The target is an NMCC_0638 family (lipo)protein from Sphingomonas.

Target sequence: MIGTVLFGLLAQAAAVPAPSVPLVTDPRLPRMAALYEEVCLKAFPNDGAIDRAMTRKGVTPLTPEQVRVTMNDDPARGWSFDDDGKTVLVFLELPPYHACSVRWPAAAGTPDLAPYRAVADPYMATATGWITMPPTNMDRGDIHISAGGAQRMVPSGGSEALYIIDQTITDPARRAAGETGIDRRLVHQLKEG

Starting minibinder sequence: MKLDIVVPDPFDEDETYKVVAEGLEDEDSIKYWMIFLKLVIFDLSKPKDFIEALKILKKEKEE

Folding the sequences together gives this model.
């Protein structure tokens, strides 16, 4: 259960993972966390601010077809970043699931989340009511998903969540063909009440 | 307490999620977690082809 250990970020006590699994470093996570902070924590939910940030960065917008394939026809926009020759995707999902996410391929293993907490914890400290969600593991078809994070109920009656999703392929043939990495994303989501 | 439930995929009637979580001890914790779970599942259903999209985008860059 790859994600079980990841999501003690906001526990009243430190979430001391059982020392059963060595943590690995995701060498991209510090840069992905910085991008997430700039676009998804500081600019989001202001869609115009996100647009201006993307224009300043000079990044390539995803085509309508690429968005349609990746977002299953939900109203969204996306951008592709180059990170040392490797692709990073940023999605802005429009209401009713107003969300901002940074998504990248990661190496296998349970990651050290310190770089993520370095941006997420200060963000959450600006408001009260954040509750850490228990690690949640799911199977759907040939995908295993580990999810965790925190959420709060906002005064207007909706909710706000920060979460990490790790997806892996479980189909043996696809794994034998080399699809053994983690599809990782950081998400900031708002839901109206 | 351990929850082990099956949730329909809201965007694919032929798929379900088998969901496991531990540490939910009271009704309020479960209600909070169900809100969170719904958010996550809706996010997962949208990008179900994302791994393939990443492969396509990587191929184009390697040209």
């Amino acid at each position: 259960m790859i994600g079980t250990v990841l999501f003690g970020l906001l526990a009243q006590a430190a979430a001391v993972p059982a020392p059963s699994v060595p943590l690995v470093t995701d060498p991209r996570l510090p840069r992905m966390a910085a991008l997430y902070e700039e676009v998804c924590l500081k600019a989001f939910p202001n869609d115009g601010a996100i647009d201006r940030a993307m224009t300043r960065k000079g990044v390539t917008p995803l085509t309508p077809e690429q968005v349609r394939v990746t977002m299953n026809d939900d109203p969204a926009r996306g951008w592709s970043f180059d990170d040392d020759g490797k692709t990073v995707l940023v999605f802005l999902e429009l209401p009713p699931y107003h969300a901002c996410s940074v998504r990248w391929p990661a190496a296998a293993g349970t990651p050290d989340l310190a770089p993520y907490r370095a941006v997420a914890d200060p963000y959450m400290a600006t408001a009260t009511g954040w509750i850490t969600m228990p690690p949640t593991n799911m199977d759907r078809g040939d995908i295993h998903i580990s999810a965790g994070g925190a959420q709060r109920m906002v005064p207007s009656g909706g909710s706000e969540a920060l979460y990490i999703i790790d997806q892996t392929i479980t189909d043996p043939a696809r794994r034998a063909a080399g699809e053994t990495g983690i599809d990782r994303r950081l998400v900031h989501q708002l839901k109206e009440g | 307490m351990k929850l082990d439930i099956v949730v329909p995929d809201p965007f694919d009637e032929d798929e379900t999620y088998k969901v496991v979580a531990e540490g939910l001890e009271d009704e309020d914790s479960i209600k909070y977690w169900m809100i969170f779970l719904k958010l996550v599942i809706f996010d997962l259903s949208k990008p179900k082809d994302f791994i393939e999209a990443l492969k396509i985008l990587k191929k184009e860059k390697e040209e």

All structures and binding effects described here are computed predictions, not measurements.

How do L44W and K58H change affinity, given that binder L44 rests against target M138, I145, I165 and Q167, while K58 only grazes target T87? Predicted affinity stays about the same, so the starting design stands. W44 gives up target M138 but hydrogen-bonds to Q167, possibly an even trade, and H58 remains peripheral.

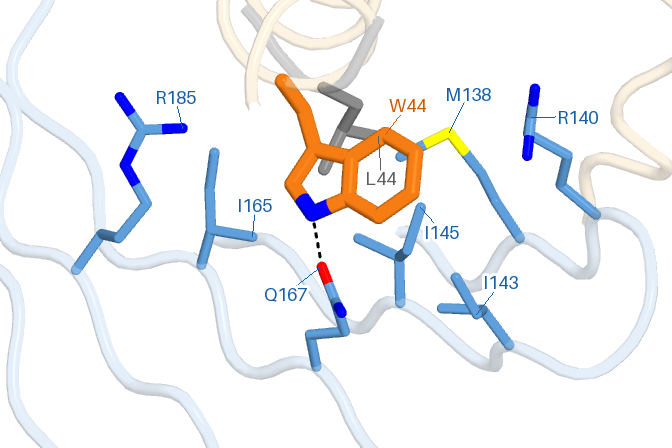
L44W near target M138, I145, I165 and Q167, with the old side chain gray, the new one orange and target residues blue. Only one of the repeated predictions is pictured each time, with dashes for its possible hydrogen bonds; only those that persist from model to model count as bonds in the text.

Would F36L, which replaces a binder ring lying against target M133 and Y163, make the binder better? Probably not; it is predicted to be worse and is dropped. Leucine reaches both residues and target Q151, but may fill this site less well than a broad aromatic ring.

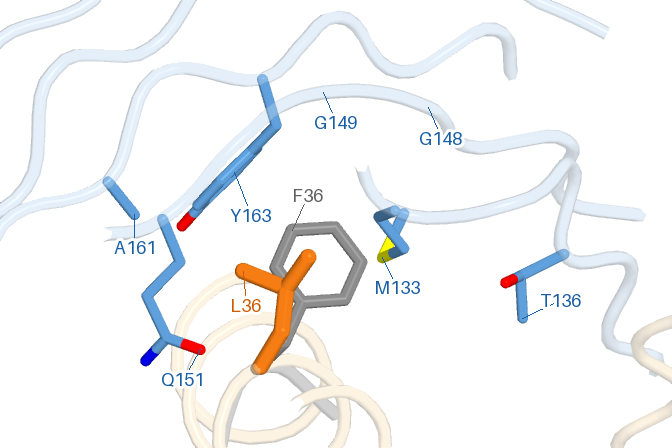
F36L beside target M133, Q151 and Y163.

Binder K38 has no lasting target contact, so does the K38D variant hold on more tightly? Seemingly yes; its modelled grip improves, making it the best design so far. D38 hydrogen-bonds to target Y97, which now packs against binder L39 instead of K46. The short carboxylate likely suits the tyrosine hydroxyl.

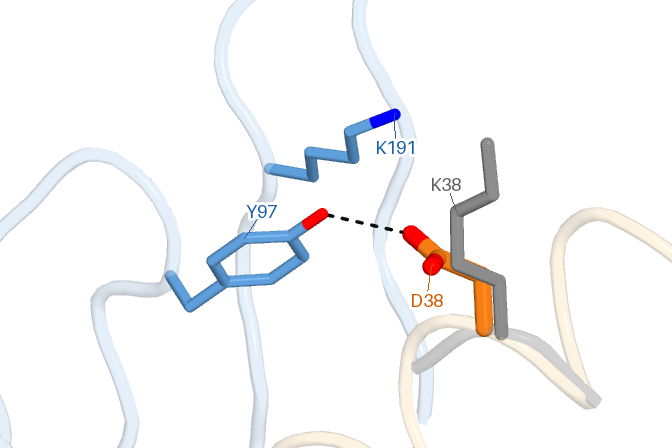
K38D beside target Y97 and K191.

How do K18H and F36D change affinity, when binder K18 pairs backbones with target D139 and binder F36 touches target M133, G148 and Y163? Predicted affinity falls sharply, and both are discarded. No reliable bound arrangement emerges. Burying a charge in a largely nonpolar site is the likely cause, though K18H may contribute.

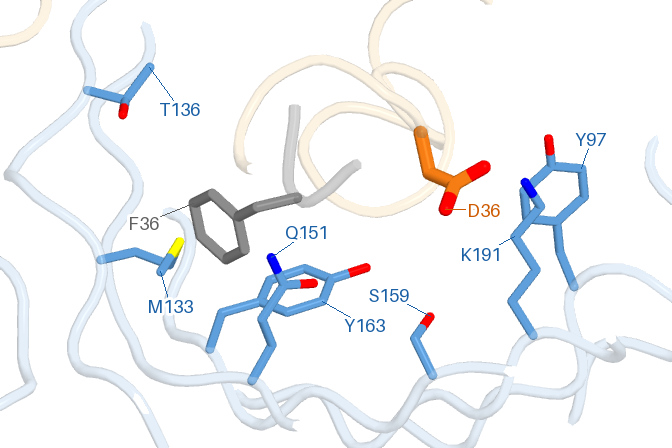
F36D laid onto the earlier design's pose, near target M133, Q151 and Y163.

Would F36E, at that same site, improve the binder together with D43F, which removes a salt bridge to target R185 near E93, Y163 and I165? Probably not; the prediction is far worse, and neither is kept. This variant cannot be placed on the target with any certainty either. An acid at binder position 36 is again suspect, but the lost salt bridge could also matter.

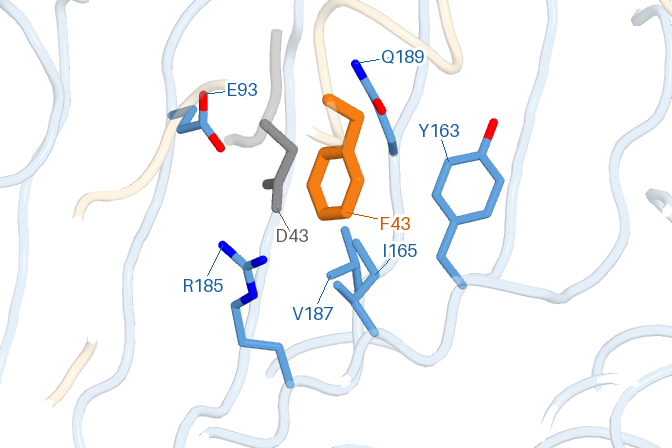
D43F among target E93, Y163, I165 and R185.

Does the variant with D9E and D43Y hold on more tightly, given that the old aspartates form salt bridges with target R140 and R185, respectively? Seemingly not; its predicted grip stays similar, and it is set aside. E9 only brushes target R140. Y43 hydrogen-bonds to target S101 and lies against R185 and V187, which may offset the lost charge pairing.

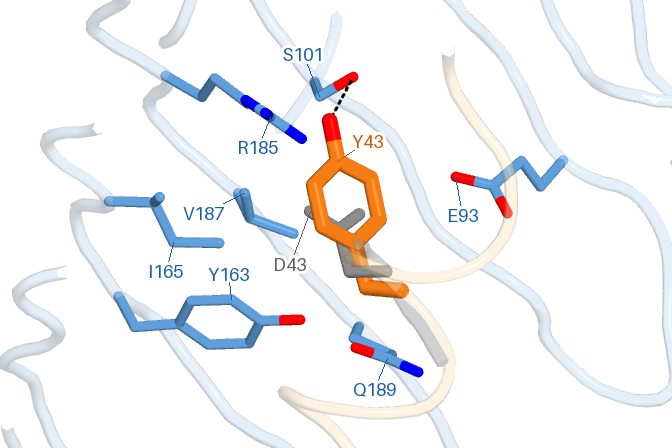
D43Y among target E93, S101, R185 and V187.

How does K46H, in a binder loop whose backbone bonds to that of target N72, change affinity? It probably leaves it unchanged, by prediction, so the lysine stays. H46 exchanges that bond for packing against target M71 and hydrogen bonds to R103 and R185, apparently with no net benefit.

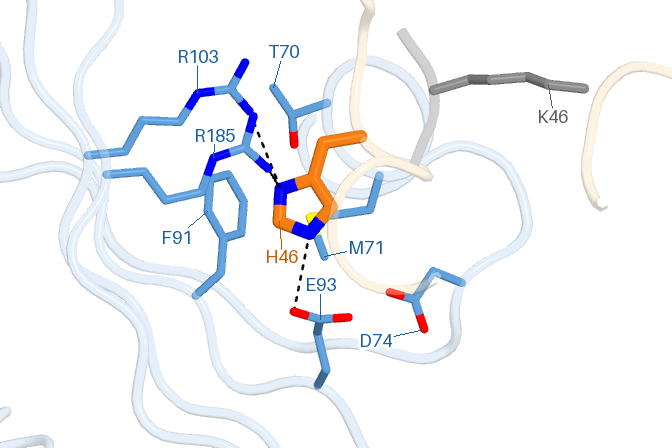
K46H near target M71, R103 and R185.

Would K46W at that position make the binder better alongside P47G, replacing a proline that skims target T70, M71, N72 and R103? Probably not; computed binding looks unchanged, and neither is adopted. W46 retains the bond to target N72 and leans on D73, D74 and P75, while G47 makes little contact. Glycine's flexibility might cancel any gain from packing.

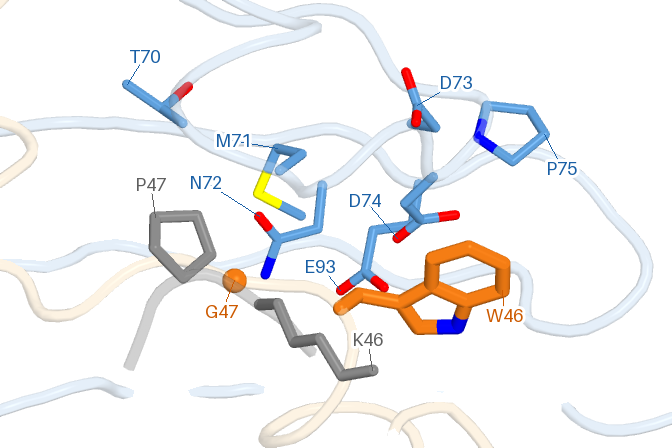
K46W and P47G, with the old binder laid onto the new pose, near target N72, D73, D74 and P75.

Binder F42 lies against target Y97, and binder D43 pairs with target R185, so does the variant with F42H and D43E hold on more tightly? Seemingly yes; predicted binding improves, and both join K38D in the best design so far. H42 stays against target Y97 and hydrogen-bonds to E93. E43 keeps the salt bridge, adds a backbone hydrogen bond to target R185 and reaches V187, though it is still near the acidic E93. A polar ring and a longer acid plausibly suit this charged patch, but their contributions cannot be separated.

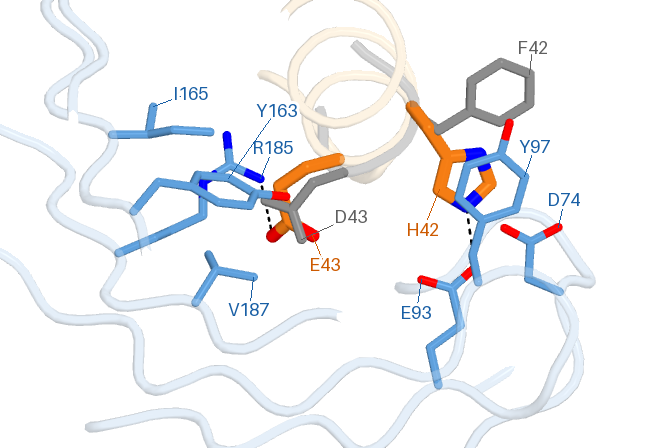
F42H and D43E among target E93, Y97, R185 and V187.

How do L44A and K46H change affinity, now that binder L44 touches target I145 and I165, and binder K46 meets target M71 and forms a salt bridge with E93? They are predicted to raise it, and both are carried forward. A44 touches only target I145. H46 nestles against target M71, N72 and D74 and hydrogen-bonds to D74, E93 and the M71 backbone, while its own backbone bonds to target R103 and R185. Since K46H alone made little difference earlier, histidine may need the changed neighbours at binder positions 42 to 44, or alanine may help in its own right.

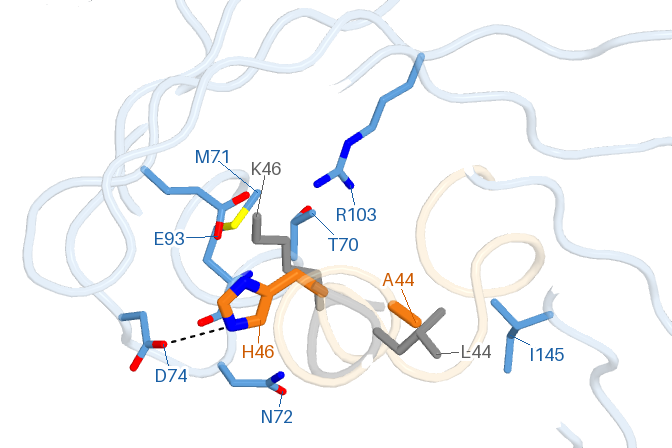
L44A and K46H near target M71, D74, E93, R103 and I145.

Would Y17F and P47D make the binder better, where Y17 lies across target M138, R140 and I145 and hydrogen-bonds to R140, and P47 rests on target T70? Probably not; the prediction worsens, and both are rejected. F17 preserves the packing but loses the hydrogen bond, D47 makes only glancing contacts, and binder E43 loses a salt bridge to target R103. Either mutation could be responsible.

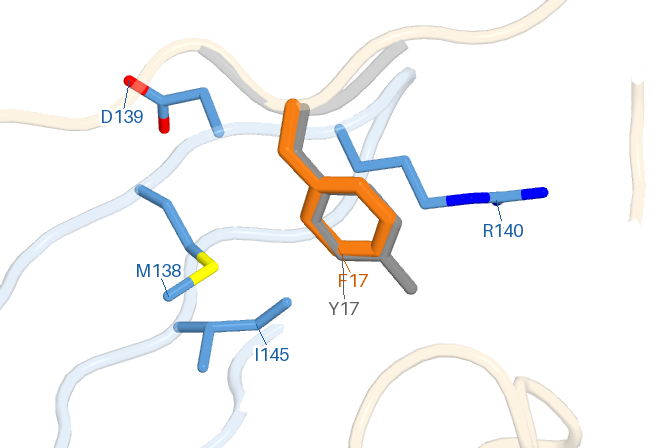
Y17F beside target M138, R140 and I145.

Does the variant with only P47D, replacing that proline against target T70, hold on more tightly? Seemingly not; its modelled grip loosens, so proline stays. D47 still touches target T70 and makes backbone hydrogen bonds to T70 and R103. However, binder E43 again loses its bridge to target R103, and binder S45 and K48 lose backbone bonds to target N72 and R140. Losing proline's stiffness, or adding a charge, may unsettle the loop.

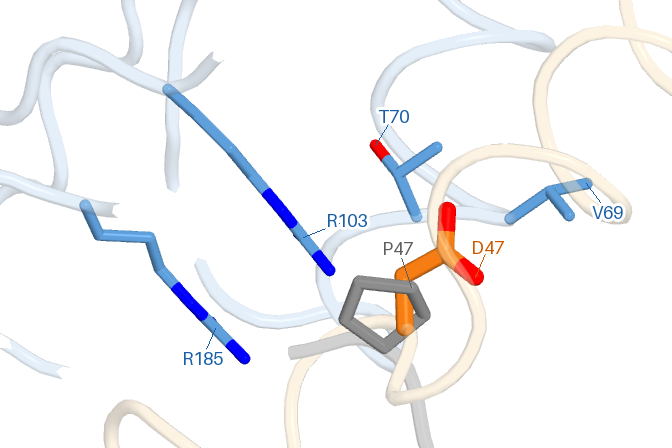
P47D near target T70, R103 and R185.

How do E13P and Y32N change affinity, when binder E13 has no consistent partner and binder Y32 covers target I131, M133, Q151 and M153? Expected affinity is about the same, and neither is kept. P13 also stays clear of the target, and N32 retains only a backbone hydrogen bond to target Q151. The contacts do not explain why losing so much packing is tolerated.

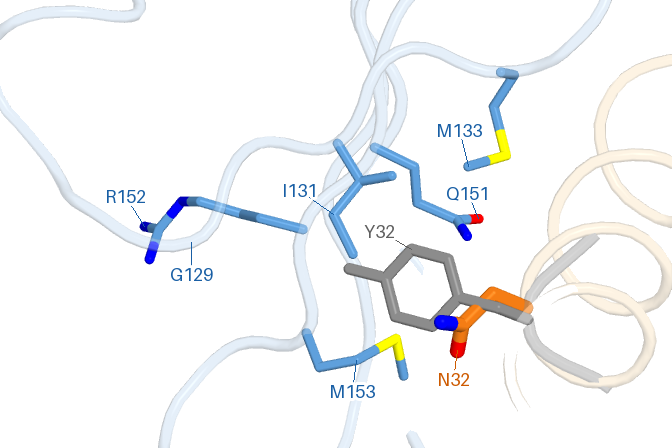
Y32N near target I131, M133, Q151 and M153.

Would Y17K and D49P make the binder better, replacing the ring on target M138, R140 and I145 and an aspartate that touches target I143 and pairs with R174? Probably not; predicted binding is far worse, and both are dropped. K17 scarcely reaches target D139, P49 has no stable contact, and binder K18 loses its backbone bond to target D139. Lysine may be repelled by target R140, loosening the strand, though the lost salt bridge or proline's rigidity could share the blame.

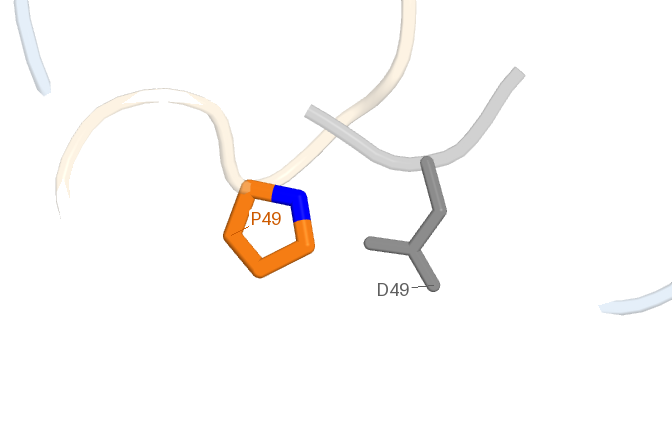
D49P, with the old binder laid onto the new pose and no target residue near enough to draw.

Binder V19 sits against target M138 and binder E60 against target Q66, so does the variant with V19Q and E60D hold on more tightly? Seemingly not; its predicted grip loosens greatly, and it is discarded. The binder shifts position. D60 still reaches target Q66, but binder Q19 and Y17 both lose target M138. That suggests the polar glutamine disrupts a hydrophobic cluster, although it is not tested alone.

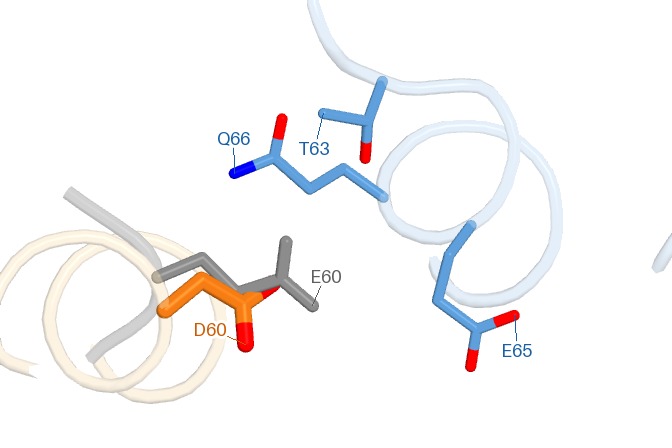
E60D near target T63, E65 and Q66.

How do W33F and V40I change affinity, given that binder W33 lies on target P134 and hydrogen-bonds to T136, while binder V40 meets target M138, A147, Y163 and I165? Computed affinity hardly moves, so neither is adopted. F33 keeps the packing without the hydrogen bond, and I40 trades target I165 for T136. Similar hydrophobic coverage probably accounts for the tolerance.

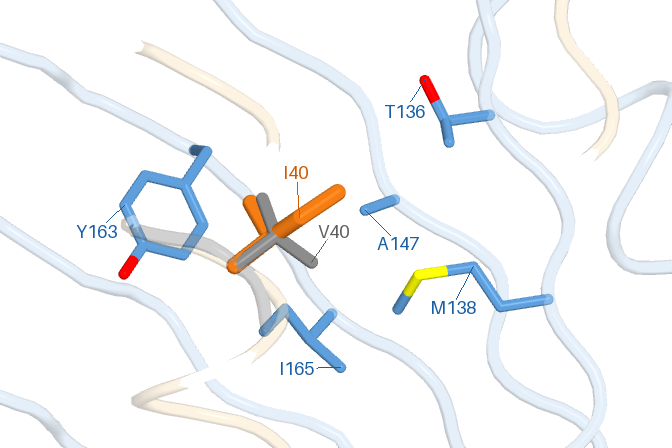
V40I among target T136, M138, A147, Y163 and I165.

Which design comes out best overall? It carries K38D, F42H, D43E, L44A and K46H, and is predicted to bind far better than the start, with a confidently modelled interface.

Final sequence: MKLDIVVPDPFDEDETYKVVAEGLEDEDSIKYWMIFLDLVIHEASHPKDFIEALKILKKEKEE

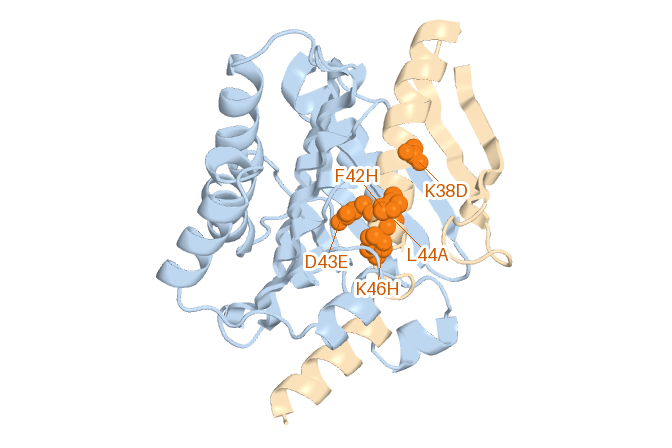
The whole final complex, with the target pale blue, the binder pale orange and side chains that differ from the start as orange spheres.

What does this target want from a binder? The predictions favor a hydrophobic contact surface, with binder F36 against target M133 and Y163, and binder Y17 and V19 against target M138, on a strand that pairs with target N137 and D139. Beside it they favor polar partners: binder D38 for target Y97 and, as a group, H42, E43 and H46 for target D74, E93, R103 and R185, along with a small residue at binder position 44. Binder positions 32, 33 and 40 appear to tolerate the mutations tried.

The predictions argue against leucine at binder position 36 and aspartate at 47. On the less certain evidence of paired mutations, they also disfavor acids at 36, glutamine at 19, and lysine at 17 combined with proline at 49.